Researcher: The target is tRNA 2-thiouridine synthesizing protein C from Marinagarivorans: MQPCDLLFIFRHSPYGSSLGREGLEAALAAGAFEQNMAILFLDDGVFQLISNQAAEAIQRKSHQKMSAALPLFGIDTLYAASDSLKARNLDADATTLDVQLLSTDEIRTLMNSAKTVLSF

The starting nanobody is: QVQLQESGGGLVQAGDSLRLSCAASGRTSSIVAMGWFRQAPGKEREFVAGILVDTGGAHYADFVKGRFTISRDNVKNTVYLQMNSLKPEDTAVYYCAADTLTENSRSPKAKIYWGQGTQVTVSS

This is the structural model for those sequences.
Amino acid sequence: MQPCDLLFIFRHSPYGSSLGREGLEAALAAGAFEQNMAILFLDDGVFQLISNQAAEAIQRKSHQKMSAALPLFGIDTLYAASDSLKARNLDADATTLDVQLLSTDEIRTLMNSAKTVLSF
Amino acid sequence: QVQLQESGGGLVQAGDSLRLSCAASGRTSSIVAMGWFRQAPGKEREFVAGILVDTGGAHYADFVKGRFTISRDNVKNTVYLQMNSLKPEDTAVYYCAADTLTENSRSPKAKIYWGQGTQVTVSS
Repeated sequence: MQPCDLLFIFRHSPYGSSLGREGLEAALAAGAFEQNMAILFLDDGVFQLISNQAAEAIQRKSHQKMSAALPLFGIDTLYAASDSLKARNLDADATTLDVQLLSTDEIRTLMNSAKTVLSF
Repeated sequence: QVQLQESGGGLVQAGDSLRLSCAASGRTSSIVAMGWFRQAPGKEREFVAGILVDTGGAHYADFVKGRFTISRDNVKNTVYLQMNSLKPEDTAVYYCAADTLTENSRSPKAKIYWGQGTQVTVSS
């Protein structure tokens, strides 16, 4: 786990609201200005890392394609809360993005060391 | 599954322009974004510019914004980097990258494919 200047925390599912999309667009825009940023997927935000292939709506494919582009845009420090995945019975090996799993203590350290934290 | 071929690099003088091209072949339907990275001697590879396939949205690293423009030809699966007002600091190997997402897997995974790089040298 690396300290960062700007930490985005994604807390919401890609379903049922625009917060996931707004967070992704904000992170992509911020990536143009901040070389030392990271994204943490926490709580329901871990659903943004999981593909649902059955009856997939076009909107879900668009969100999934946009999030898959994060590493290409230089946003490759990606974390996920281990406890959030476990609580939701989600397989950490099946995530669409390569993420580093963090414990609750590591998340606390990350949040405390970041200069700026934005939550979505 | 995706192959990338860069071209257009070379030796130029400060203030000159150069246009890089990158052609993608193979399973190009899986590409969700294309872009450019660069690596100067003794430095880590760094993001330069990227473009989303579905929206055409382009994003630039802060150090090149305003001087470089990324564009894409959807028919040819080719991305371009127009580099204007080049500086000696822009000297690097420039790598094309394509970010893919496999649609027919039970666990689709994002993966980046890289070109072999093209040298850009800017002399003062």

Modeller: All structures and effects here are computed predictions, with no experimental confirmation.

Researcher: Numbering each chain sequentially, is the Ile51→Ser + Leu101→Pro mutant a better binder than the starting design?

Modeller: No, it is predicted to be far poorer. Ile51 in CDR2 only grazes target Phe73, while Leu101 in CDR3 rests against target Gln64 and Ala68. The mutant has no reliable bound arrangement. Proline may distort CDR3, or serine may loosen the nanobody's core.

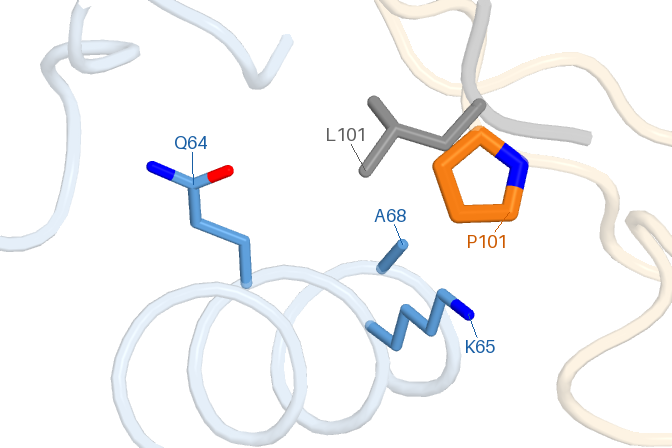
Leu101→Pro beside target Gln64, Lys65 and Ala68, with the old side chain gray, the new one orange and target residues blue. Dashes in these pictures mark polar contacts in a single prediction; a bond that most other predictions lack is treated as absent in the text.

Researcher: Does Asp54→Phe + Glu103→Leu + Ser105→Ala strengthen the hold on the target?

Modeller: No, predicted binding gets much weaker. Asp54 and Glu103 both form salt bridges with target Lys65, and Ser105 brushes target Gln53. The mutant cannot be placed confidently, plausibly because that lysine loses both acidic partners.

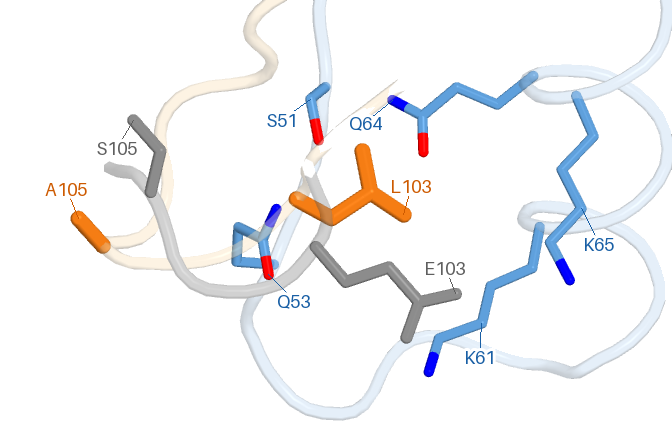
Glu103→Leu + Ser105→Ala, overlaid on the earlier pose, near target Gln53, Lys61 and Lys65.

Researcher: What verdict would you give Ala33→Gly + Gly35→Arg + Ser107→Pro?

Modeller: Unfavourable; modelled binding drops sharply. The original residues make light contacts: Ala33 with target Ala69, Leu72 and Phe73, Gly35 with target Leu72, and Ser107 with target Ala94. No dependable complex emerges. A bulky, charged arginine beside the hydrophobic patch is one possible cause.

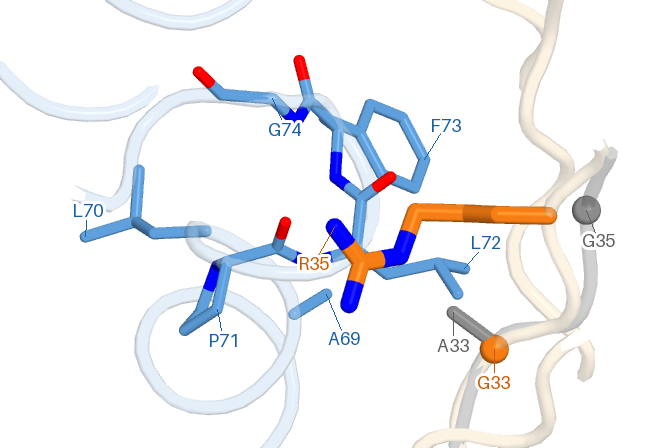
Gly35→Arg + Ala33→Gly, overlaid on the earlier pose, near target Ala69, Leu72 and Phe73.

Researcher: Would Asp54→Glu + Glu103→Leu + Ile112→Met help or hurt?

Modeller: Neither, really, in the prediction. Both salt bridges to target Lys65 go, but Glu54 hydrogen-bonds to target Ser62 and Leu103 leans on target Lys61. Met112 keeps isoleucine's contact with target Pro71 and adds its neighbour Leu72. These gains, with extra packing on target Ala68 and Ala69, may offset the losses.

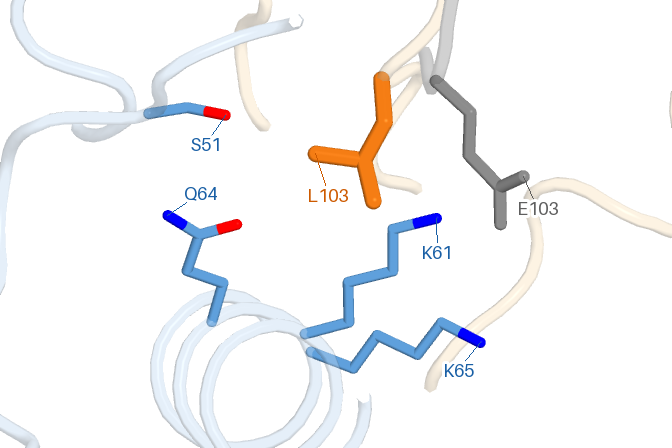
Glu103→Leu near target Lys61, Gln64 and Lys65.

Researcher: Verdict on Glu103→Asp?

Modeller: Neutral, as computed. The shorter acid loses the salt bridge to target Lys65 and finds no steady partner, suggesting that this particular bridge is dispensable. The starting design remains the current lead.

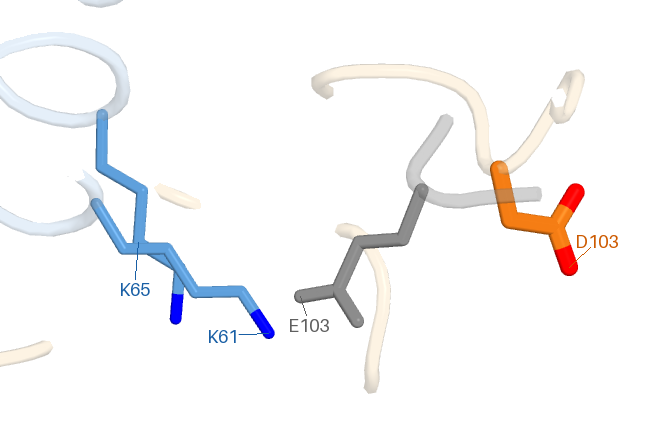
Glu103→Asp near target Lys61 and Lys65.

Researcher: What is the predicted consequence of Leu52→Phe?

Modeller: Improvement. Leucine at this CDR2 position lies against target Phe73, whereas phenylalanine also reaches target Leu28, Met66 and Ala69. The broad aromatic ring probably fills this hydrophobic patch more completely. Elsewhere, binder Ala33 settles against target Phe73, and binder Lys109 trades its salt bridge with target Asp98 for a hydrogen bond to the backbone of target Asp93. This mutant becomes the current lead.

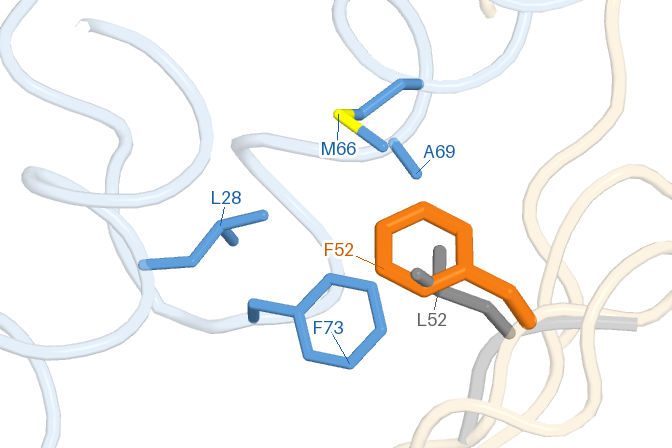
Leu52→Phe among target Leu28, Met66, Ala69 and Phe73.

Researcher: Is Val32→Pro + Gly50→Lys + His59→Leu a better binder than the current lead?

Modeller: No, it is expected to be much poorer. Val32 in CDR1 meets target Lys65. In CDR2, Gly50 skims target Phe73, and His59 covers target Leu28 and Phe73. The mutant's placement is uncertain. Lysine could crowd a nonpolar surface with charge, though either other substitution could also be responsible.

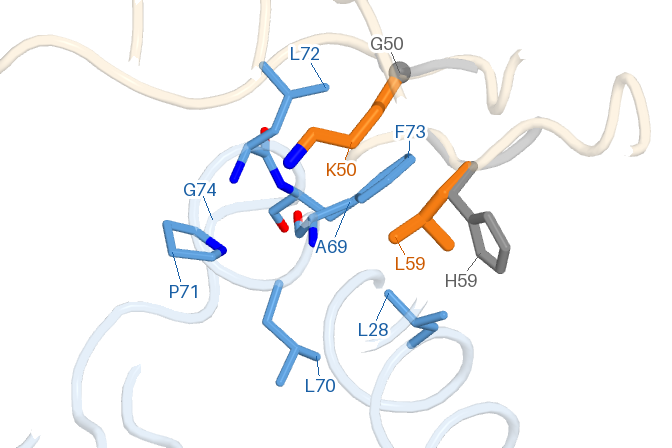
His59→Leu + Gly50→Lys, overlaid on the earlier pose, near target Leu28, Leu72 and Phe73.

Researcher: Does Gly35→Phe + Ala110→Val strengthen binding?

Modeller: No, computed binding weakens greatly. Gly35 lies just within reach of target Leu72, while Ala110 in CDR3 sits against target Ala68 and shares a backbone hydrogen bond with target Thr96. There is no trustworthy new pose, but both replacements are larger and nonpolar, which suggests a lack of room.

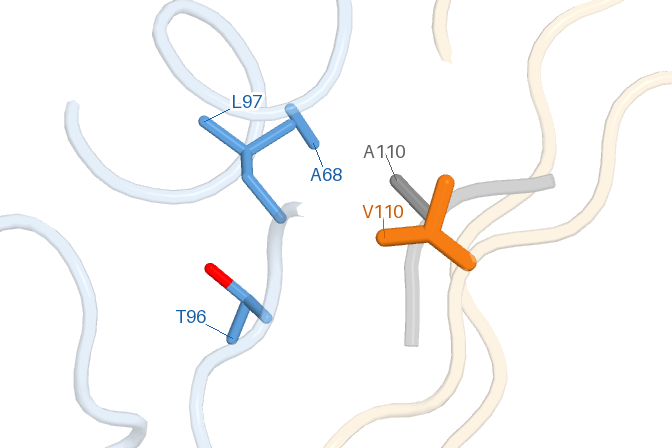
Ala110→Val, overlaid on the earlier pose, near target Ala68, Thr96 and Leu97.

Researcher: How would you judge Ser107→Tyr?

Modeller: Neutral; predicted binding is flat. Tyrosine turns a glancing touch on target Ala94 into fuller packing, but binder Ser105 loses a backbone hydrogen bond to target Gln53, perhaps cancelling the gain. The substitution is not kept.

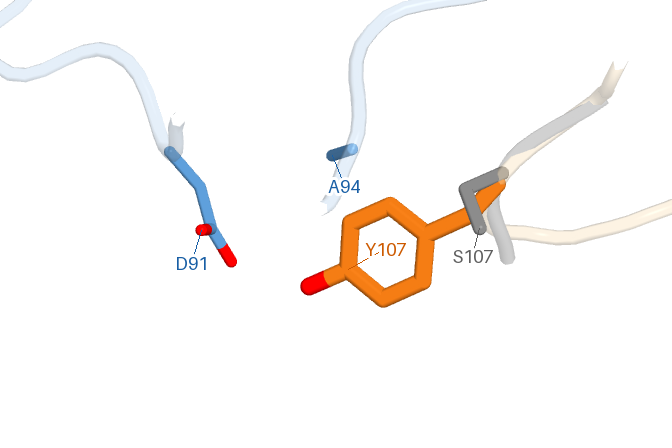
Ser107→Tyr near target Asp91 and Ala94.

Researcher: Would Asp99→Phe + Arg106→His help or hurt?

Modeller: Hurt, and badly, by prediction. In CDR3, Asp99 lies against target Leu72 and Arg106 hardly reaches target Gln53. Without a credible pose, the contacts cannot settle the cause, although phenylalanine may be too large here.

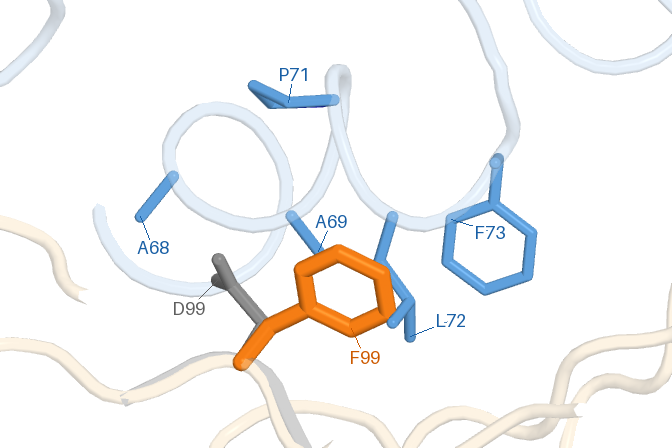
Asp99→Phe, overlaid on the earlier pose, near target Ala68, Pro71 and Leu72.

Researcher: Verdict on Asp54→Ala?

Modeller: Strongly detrimental to modelled binding. Alanine removes the carboxylate that pairs with target Lys65, and no convincing complex remains. Glutamate is tolerated in the earlier combination, where it bonds to target Ser62 instead, so the likely need is an acidic group with a polar partner, rather than that exact bridge.

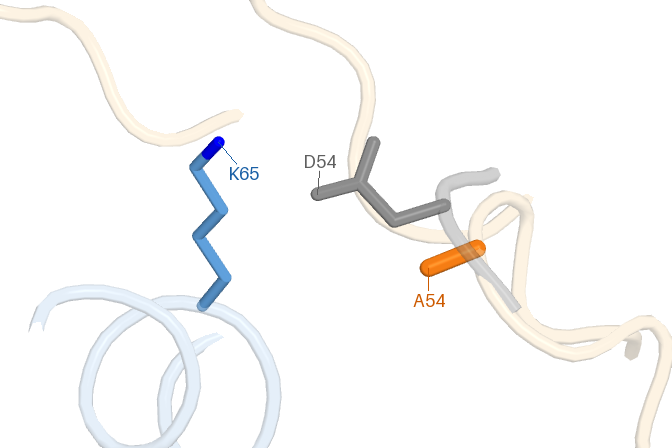
Asp54→Ala beside target Lys65.

Researcher: A verdict on the predicted effect of Glu103→Arg + Arg106→Gly + Pro108→Leu?

Modeller: Improvement. Glu103 has no steady partner in the current lead, whereas Arg103 lies against target Gln53. Gly106 makes a backbone hydrogen bond to that glutamine, which Arg106 only brushes. Leu108 keeps proline's contact with target Ser51 and adds a backbone hydrogen bond to target Thr96, while binder Ser105 and Lys109 give up some contacts.

Glycine adds flexibility and replacing proline frees a backbone NH, so CDR3 may fit better, but no single substitution can take the credit. All three carry forward.

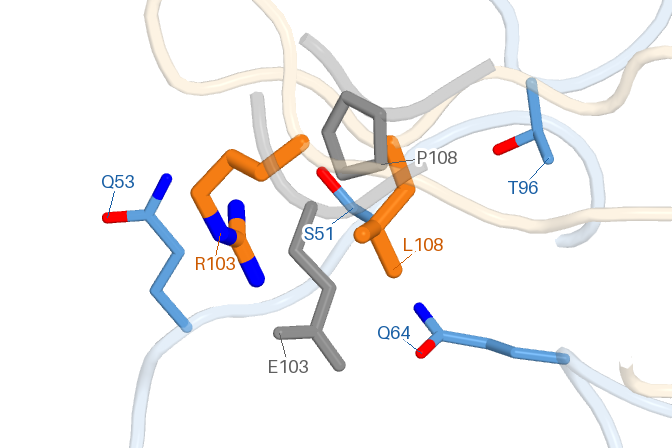
Pro108→Leu + Glu103→Arg near target Ser51, Gln53 and Thr96.

Researcher: Is Ser107→Tyr + Ile112→Met a better binder than the current lead?

Modeller: Yes, it is predicted to be better, and it takes over as the current lead. Tyr107 rests on target Ala94, which serine only grazes, and Met112 covers target Pro71 and Leu72, as isoleucine does. Binder Ala33 gains target Leu72, and binder Lys109 leaves target Asp93 and Ala94 to restore its bridge with target Asp98. Both substitutions appear in earlier neutral mutants, so the benefit may depend on their pairing or on the altered CDR3.

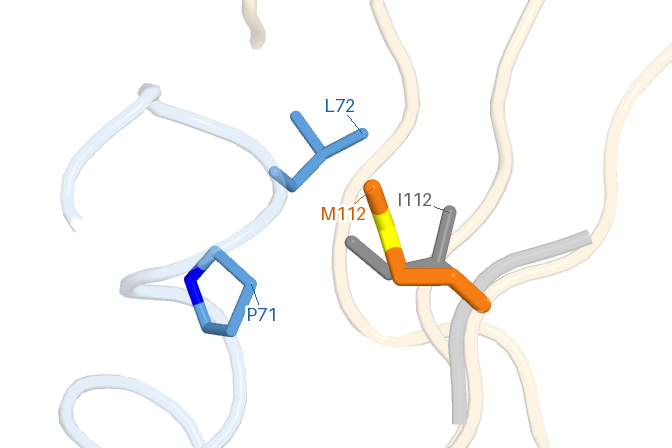
Ile112→Met beside target Pro71 and Leu72.

Researcher: Does Asp99→Ala + Asn104→Ile + Tyr107→Arg strengthen the hold?

Modeller: No, expected binding stays roughly level, and the current lead stands. Ala99 retains the contact with target Leu72, and position 104 has no steady contact either way. Arg107 keeps target Ala94 and adds a salt bridge to target Asp91, but binder Lys109 loses its own to target Asp98, possibly an even trade.

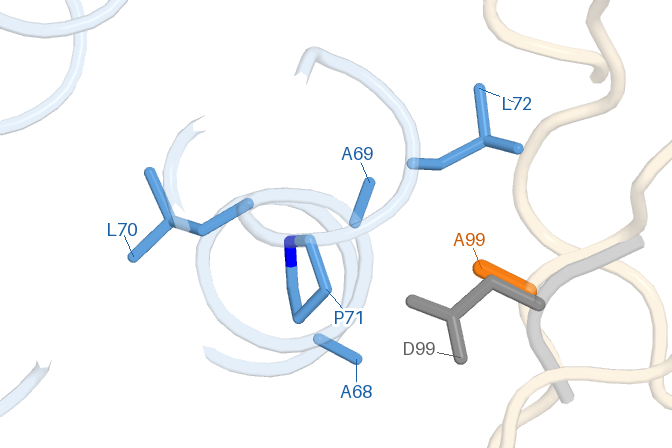
Asp99→Ala near target Ala68, Pro71 and Leu72.

Researcher: What is your verdict on Gly50→Leu + Gly106→Leu + Tyr107→Ser?

Modeller: Unfavourable; predicted binding falls steeply. Gly50 lightly touches target Leu72 and Phe73, Gly106 skims target Ser51, and Tyr107 contacts target Ala94. The mutant finds no reliable position. Leucine might cause crowding at 50 or restrict the loop at 106, but the effects cannot be separated.

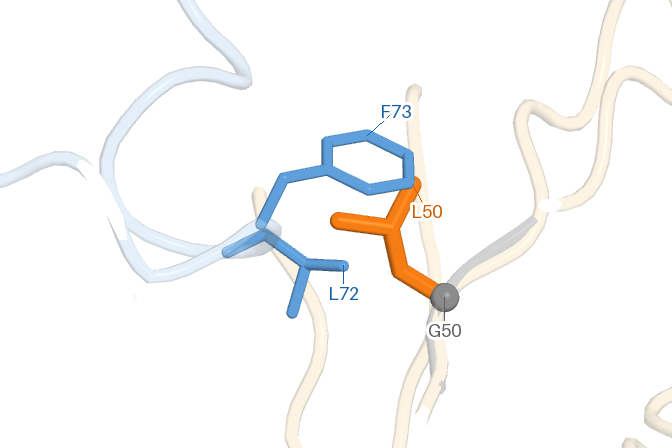
Gly50→Leu, overlaid on the earlier pose, beside target Leu72 and Phe73.

Researcher: Which design is best overall?

Modeller: The one carrying Leu52→Phe + Glu103→Arg + Arg106→Gly + Ser107→Tyr + Pro108→Leu + Ile112→Met. It has a confidently modelled interface and is predicted to bind far better than the start: QVQLQESGGGLVQAGDSLRLSCAASGRTSSIVAMGWFRQAPGKEREFVAGIFVDTGGAHYADFVKGRFTISRDNVKNTVYLQMNSLKPEDTAVYYCAADTLTRNSGYLKAKMYWGQGTQVTVSS

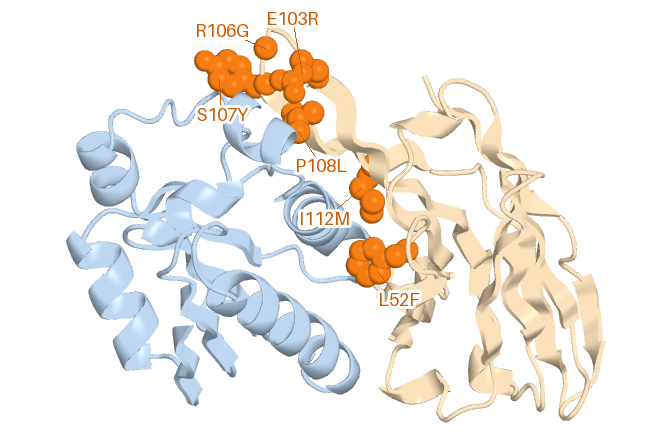
The final complex, with the target pale blue, the binder pale orange and side chains that differ from the start as orange spheres.

Researcher: What does this target want from a binder?

Modeller: The predictions favour close packing around target Leu72 and Phe73, supplied by the binder's framework Phe37 and Phe47, along with His59, Met112 and especially an aromatic ring at 52. They also favour an acid at binder position 54, near target Lys65.

Backbone hydrogen bonds join binder Asp62 to target Ala32, and binder residues 108 to 110 to target Ser51, Thr95 and Thr96. In the best design, binder Arg103 and Lys109 pair with target Glu56 and Asp98 respectively.

The predictions argue against removing the acid at 54. More tentatively, since these substitutions come in combinations, they disfavour proline at binder position 101 and added bulk at 35, 50, 99 and 110, where small side chains seem to leave room for the target's helix.